# Shaping a helical minibinder for an NTF2-like protein

The chemical problem at this site is to satisfy a mixed surface with one small fold. The target, a nuclear transport factor 2 family protein from Xanthomonadaceae, presents aromatic and aliphatic side chains on its strands and helices, bordered by loops rich in arginine and exposed backbone. A binder must cover the greasy parts without stranding the polar ones.

Target sequence: MRTALRSLAFAAALLAVPAAMAQTSDRDAVDRIMQTFLAAYPTADGAAVSQVFHKDGVMIGYSPARGSALLQRTGQELAEGFNGTPAANEDKRKRTYEIVDIAENLAAVRVNLDYPGWRGVDYIVLLKTDGQWQMISKTWTGVLTSNTP

Starting binder, 93 residues: MSDMSKEEQIELMKGFKDAMRDPKLSRKERKKELKKAIKKLKKGGNFFAVLVEMIDNLSDSQLDQLNEMVKNAGDNPEGVDDILFQLDMWQFM

Every structure here is computed, and so is every gain, loss or tie; nothing is measured. Each step applies several swaps to the incumbent, the best design so far, so no outcome can be pinned on a single swap.

## The fifth helix and its neighbors

Step 1 swaps F to W at position 47, D to G at 81, W to R at 90 and F to Q at 92, for a large predicted loss. In the incumbent, binder D81 pairs with target R66 and R73, binder W90 lies against target T85, and binder F92 nestles among target P64, W118, W140 and L144. The variant cannot be placed reliably, plausibly because charge pairing and nonpolar burial go together.

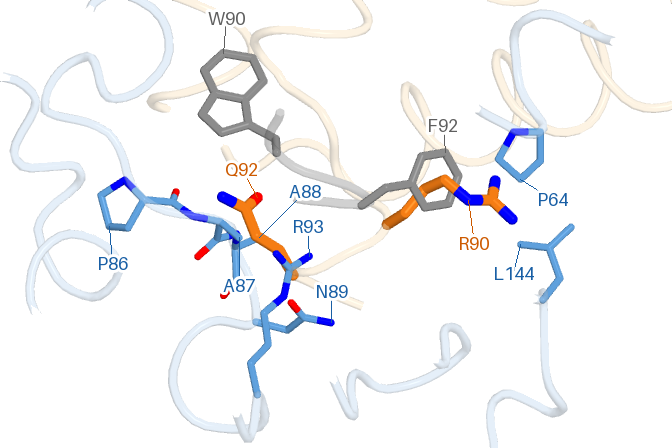
F to Q at 92 and W to R at 90, laid onto the earlier pose near target P64, R93 and L144, with old side chains gray, new ones orange and target residues blue. Throughout, dashed lines are the polar contacts of just the one model drawn; the text counts only contacts that most of the models share.

Step 2 brings L to T at position 84, Q to S at 86 and W to S at 90. It is predicted to bind far worse, with no trustworthy arrangement. Binder Q86 and W90 normally hydrogen-bond to the backbone of target G81 and T85, and serine is probably too short to do either job.

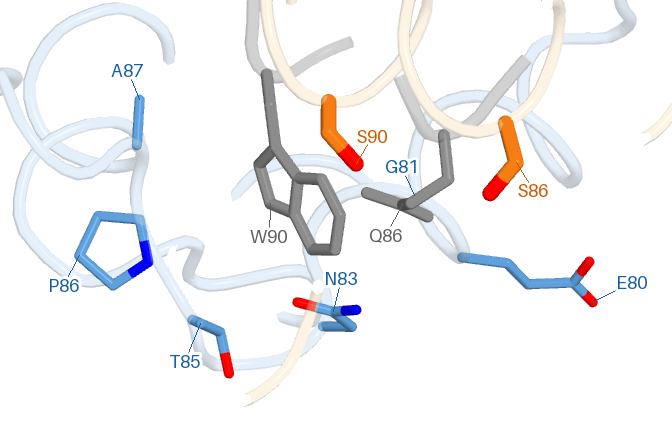
W to S at 90 and Q to S at 86, near target G81, N83 and T85.

Step 3 combines S to K at position 2, Q to I at 65, D to E at 88 and F to Q at 92, and is expected to reduce affinity sharply. Binder E88 preserves the aspartate's contacts, but binder I65 cannot hydrogen-bond to target N83 and T85. Binder Q92 holds target W118 while letting go of P64, W140 and L144, suggesting that an amide fills this nonpolar hollow poorly.

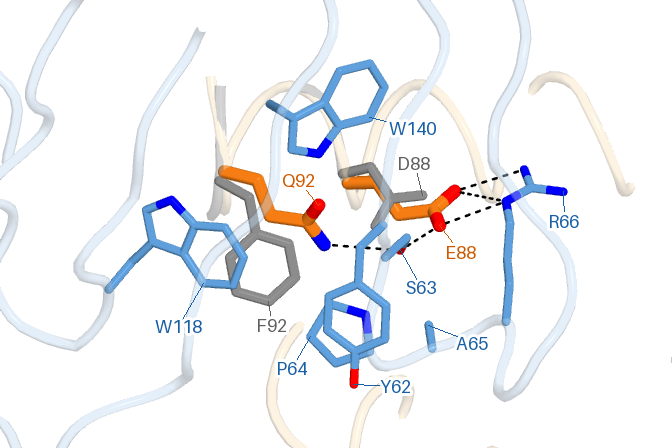
F to Q at 92 and D to E at 88, near target S63, P64, R66, W118 and W140.

Step 4, with L to W at position 51, N to H at 57, F to Q at 85 and M to L at 89, is expected to be a much weaker binder. In the incumbent, binder F85 covers target M59, L71, R73 and E77, and binder M89 meets target L78, G81 and F82. The variant's placement is uncertain, but losing the ring from that broad patch is a likely cost.

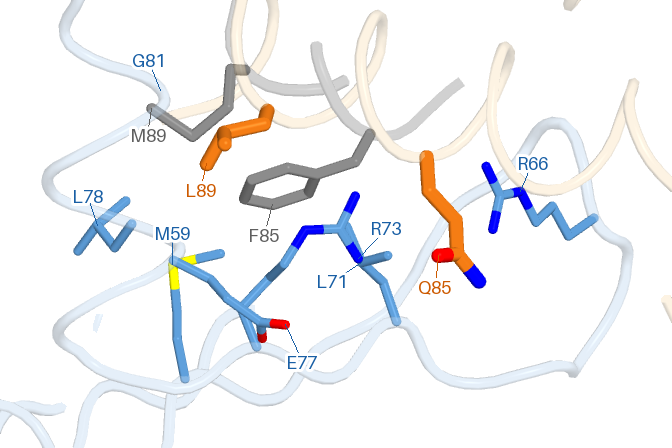
F to Q at 85 and M to L at 89, near target M59, L71, R73 and L78.

## The target's loops at the rim

Step 5 makes S to E at position 2, F to Y at 47 and D to S at 88, which is predicted to diminish binding greatly. On the binder's third helix, residue 47 trades target A65 for G67. Binder S88 still hydrogen-bonds to target S63 but gives up the R66 salt bridge and the L71 contact, so the carboxylate probably matters.

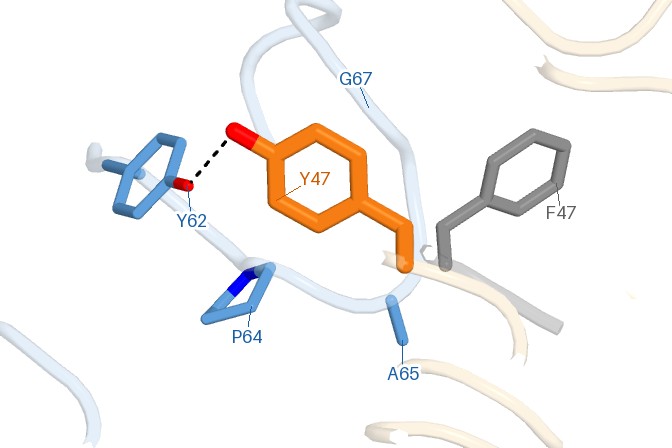
F to Y at 47, near target P64, A65 and G67.

Step 6 tries S to T at position 61, Q to G at 65 and L to P at 84. The predicted loss is large, and no dependable complex emerges. Glycine removes binder Q65's hydrogen bonds to target N83 and T85, while glycine and proline may destabilize the fourth and fifth helices, respectively.

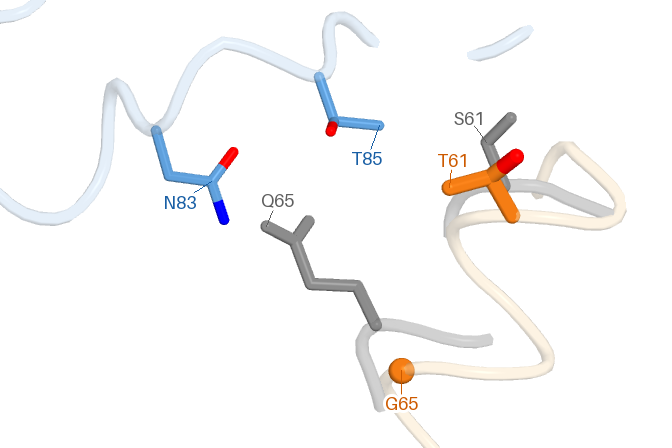
Q to G at 65 and S to T at 61, near target N83 and T85.

Step 7 swaps F to Q at position 47, N to S at 57, Q to V at 65 and F to Y at 92, leaving predicted binding about level. Binder V65 rests on target T85 without the old hydrogen bonds, which thus appear dispensable. Binder Y92 keeps target W118 and exchanges its other neighbors for A65, while binder V50 picks up target L144. The starting design remains the incumbent.

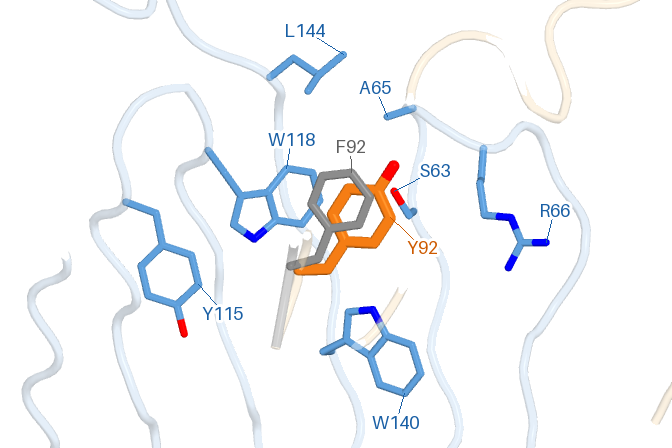
F to Y at 92, near target A65, W118, W140 and L144.

Step 8 introduces F to Q at position 47, S to E at 61 and M to V at 89, for a predicted gain. Binder Q47 retains target A65 and adds a hydrogen bond to the backbone of G67, a natural partner for an amide. It misses that bond in step 7, so context matters. Binder V89 keeps target G81 and F82 but releases L78, and binder E61 only grazes target T85. All three swaps carry forward in the new incumbent.

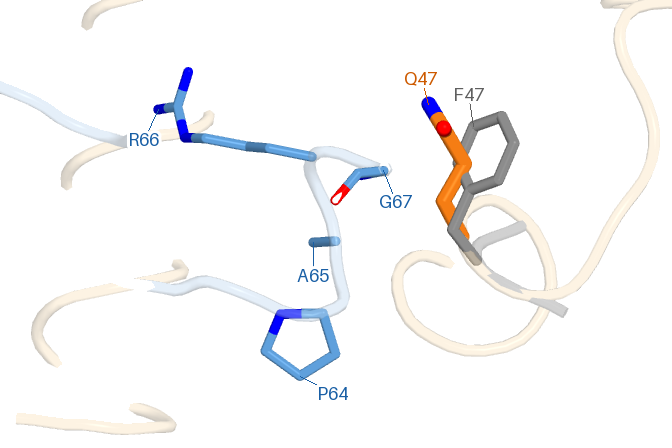
F to Q at 47, near target A65, R66 and G67.

Step 9 changes Q to P at position 47, E to A at 61 and Q to K at 65. Expected affinity hardly moves, and the incumbent stays. Binder P47 touches target G67 without a hydrogen bond, and binder K65 merely leans on target N83. Binder Q62 spreads over target T85, A87 and A88, perhaps compensating.

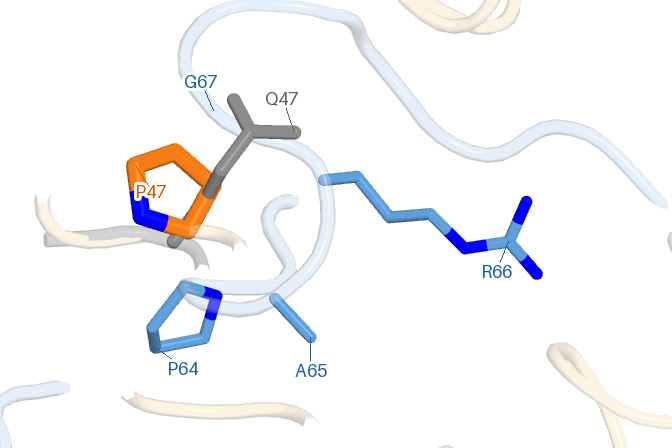
Q to P at 47, near target A65, R66 and G67.

## The arginines and the nonpolar floor

Step 10 carries L to D at position 51, F to Y at 85, Q to V at 86 and D to E at 88, and is predicted to bind much worse, without a reliable fit. Binder D51 puts a charge where leucine meets target A65, and binder V86 cannot offer a side-chain hydrogen bond to target G81. Whether the hydroxyl of binder Y85 also hurts is unresolved.

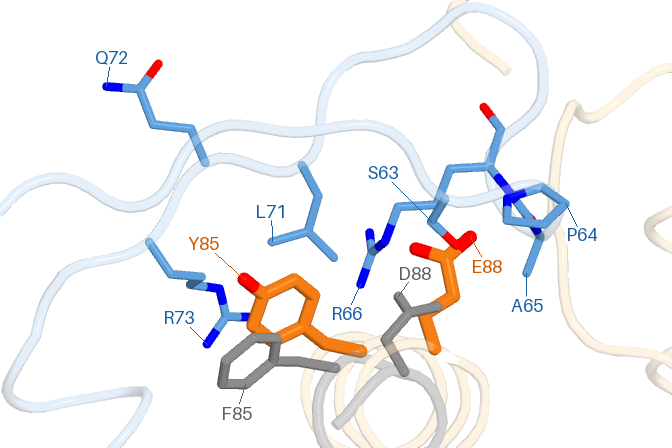
F to Y at 85 and D to E at 88, laid onto the earlier pose near target R66, L71 and R73.

Step 11 makes M to Q at position 54, Q to L at 62, D to Q at 81 and F to Y at 92, and is expected to be a weaker binder. Binder Y92 reproduces the phenylalanine's contacts. Neutral Q81 on the binder keeps a backbone hydrogen bond to target R73 but forfeits the salt bridges to R66 and R73, a likelier cause. Binder Q54 also loosens from target A65, and binder L62 drops the hydrogen bond to target P86.

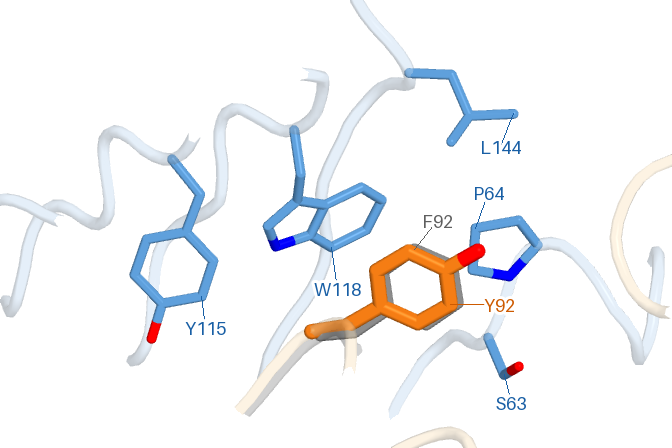
F to Y at 92, near target P64, W118 and L144.

Step 12, with L to Y at position 84, F to D at 85 and M to W at 93, gives a large predicted loss and no credible docking. The incumbent's terminal M93 tucks against target M59, L71 and W140, where tryptophan may be too bulky. Binder D85 also brings charge to a largely nonpolar patch.

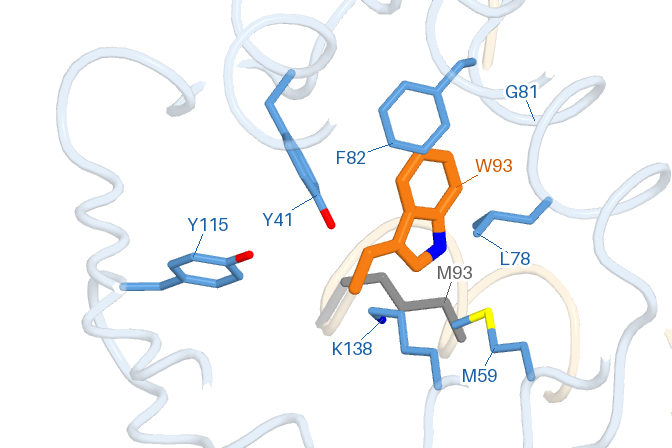
M to W at 93, near target Y41, M59, F82 and Y115.

Step 13 swaps M to Y at position 1, D to Y at 3, L to Y at 84 and W to N at 90, and is expected to reduce affinity greatly. The binder settles differently, with its Y1 against target Y62 and V143 and its Y84 against target A65 and R66. Binder Q47, V50 and M54 all leave target A65, and binder N90 lacks the tryptophan's hydrogen bond to target T85. The new aromatic contacts apparently cannot repay those losses.

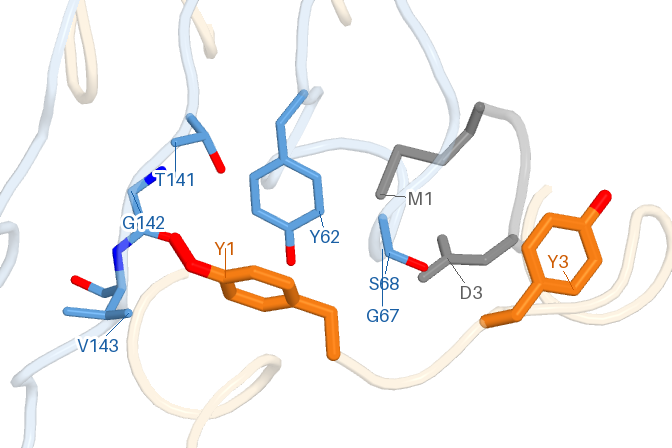
M to Y at 1 and D to Y at 3, with the old binder laid onto the new pose, near target Y62, S68 and V143.

Step 14 brings A to L at position 49, F to D at 85 and V to L at 89. Binding is predicted to diminish steeply. Binder D85 gains a salt bridge to target R66 but abandons E77 and L78, and binder L89 lifts off target G81 and F82. Coverage here seems worth more than another ion pair.

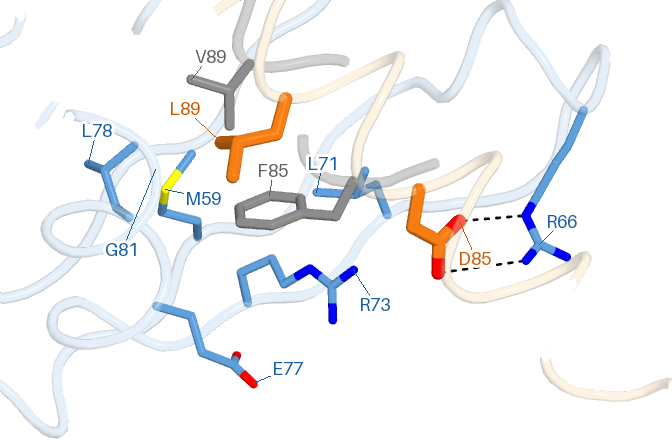
F to D at 85 and V to L at 89, near target R66, E77, L78 and G81.

## The third and fifth helices

Step 15 combines M to W at position 1, S to D at 2, E to R at 53 and Q to P at 86, and is predicted to bind far worse. Binder R53 reaches the backbone of target G117 and T145. Binder P86, however, loses hold of target G81 and may distort the helix that carries most of the interface.

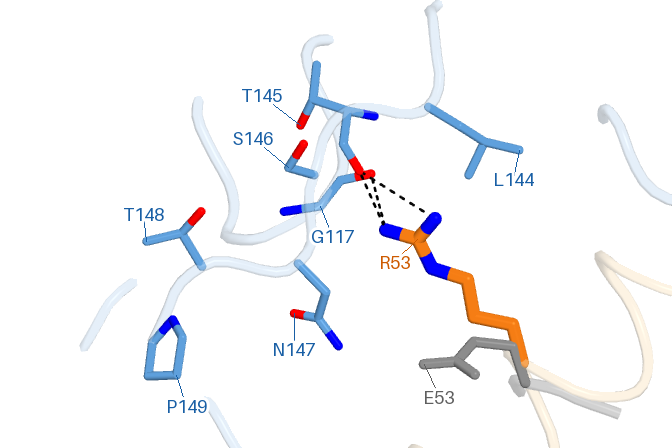
E to R at 53, near target G117, T145 and P149.

Step 16 tries Q to H at position 47, L to D at 51, E to Q at 61 and V to T at 89, for a heavy predicted loss. Binder H47 forms a backbone hydrogen bond with target A65, but binder V50, D51 and M54 come away from that residue. Binder T89 keeps target G81 and loses F82. Both nonpolar patches seem ill served by polar replacements.

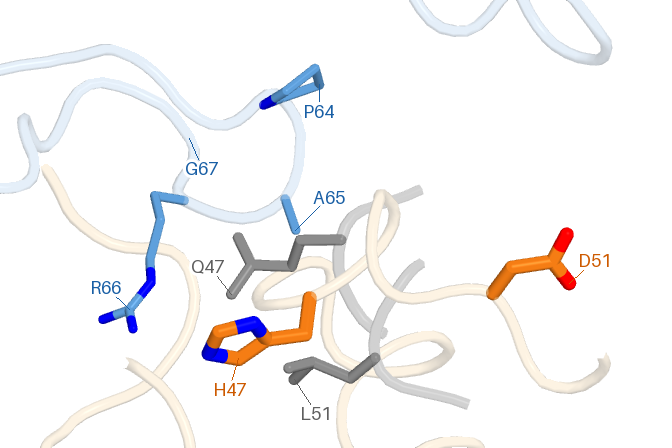
Q to H at 47 and L to D at 51, near target P64, A65 and G67.

Step 17 changes A to G at position 49, M to F at 54, Q to V at 65 and F to I at 92. Predicted binding is essentially unchanged, so the incumbent holds. Binder I92 fits among target S63, P64, W118 and W140, suggesting that this hollow needs nonpolar bulk more than a ring. Binder F54 makes no lasting contact, and binder V65 again rests on target T85.

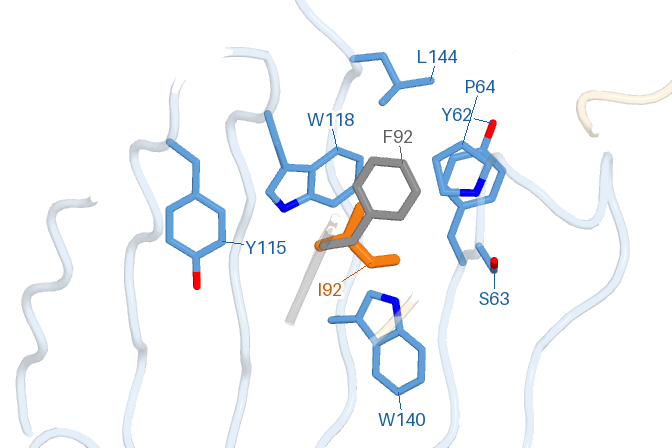
F to I at 92, near target P64, W118 and W140.

Step 18 swaps L to M at position 34, Q to M at 47, F to W at 85 and Q to Y at 91, and is predicted to boost binding. Binder W85 keeps target L71, R73, E77 and L78, extends to M59 and hydrogen-bonds to the backbone of E77. The indole supplies both a broader face and a donor, which plausibly suits this patch. Binder M47 lies along target A65, R66 and G67, binder Y91 meets target P149, and binder M34 stays clear of the interface. This variant becomes the incumbent.

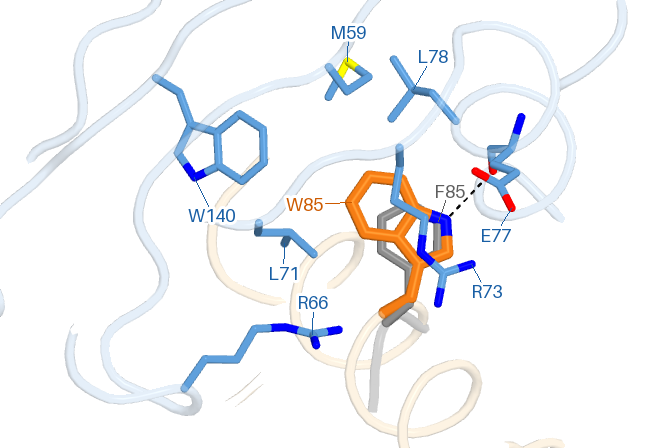
F to W at 85, near target M59, L71, R73, E77 and L78.

## The whole interface

The best design overall comes from step 18 and is expected to be a stronger binder than the start. It carries M34, M47, E61, W85, V89 and Y91.

Final binder: MSDMSKEEQIELMKGFKDAMRDPKLSRKERKKEMKKAIKKLKKGGNMFAVLVEMIDNLSDEQLDQLNEMVKNAGDNPEGVDDILWQLDVWYFM

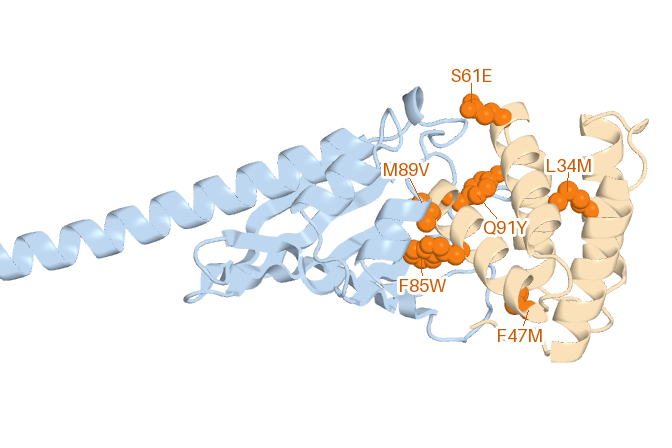
The final complex, with the target pale blue, the binder pale orange and side chains that differ from the start as orange spheres.

The predictions favor an intact fifth helix as the main anchor. Binder position 85 suits a large aromatic, tryptophan in the best design, across target M59, L71 and L78. Position 89 takes valine against target G81 and F82, position 92 needs nonpolar bulk beside target P64 and W118, and binder M93 rests on target W140. Around this core, the favored designs keep aspartates at binder positions 81 and 88 facing the target's arginines, with binder Q86 and W90 hydrogen-bonding to the target backbone.

At the rim, binder V50, L51 and M54 are best left nonpolar near target A65. Position 47 accepts methionine or glutamine, and position 65 tolerates valine or lysine. Although the swaps are never isolated, the predictions argue against small or polar replacements at 85 and 90, glutamine at 92, charge at 51, loss of the acid at 81 or 88, and proline or glycine within the fifth helix.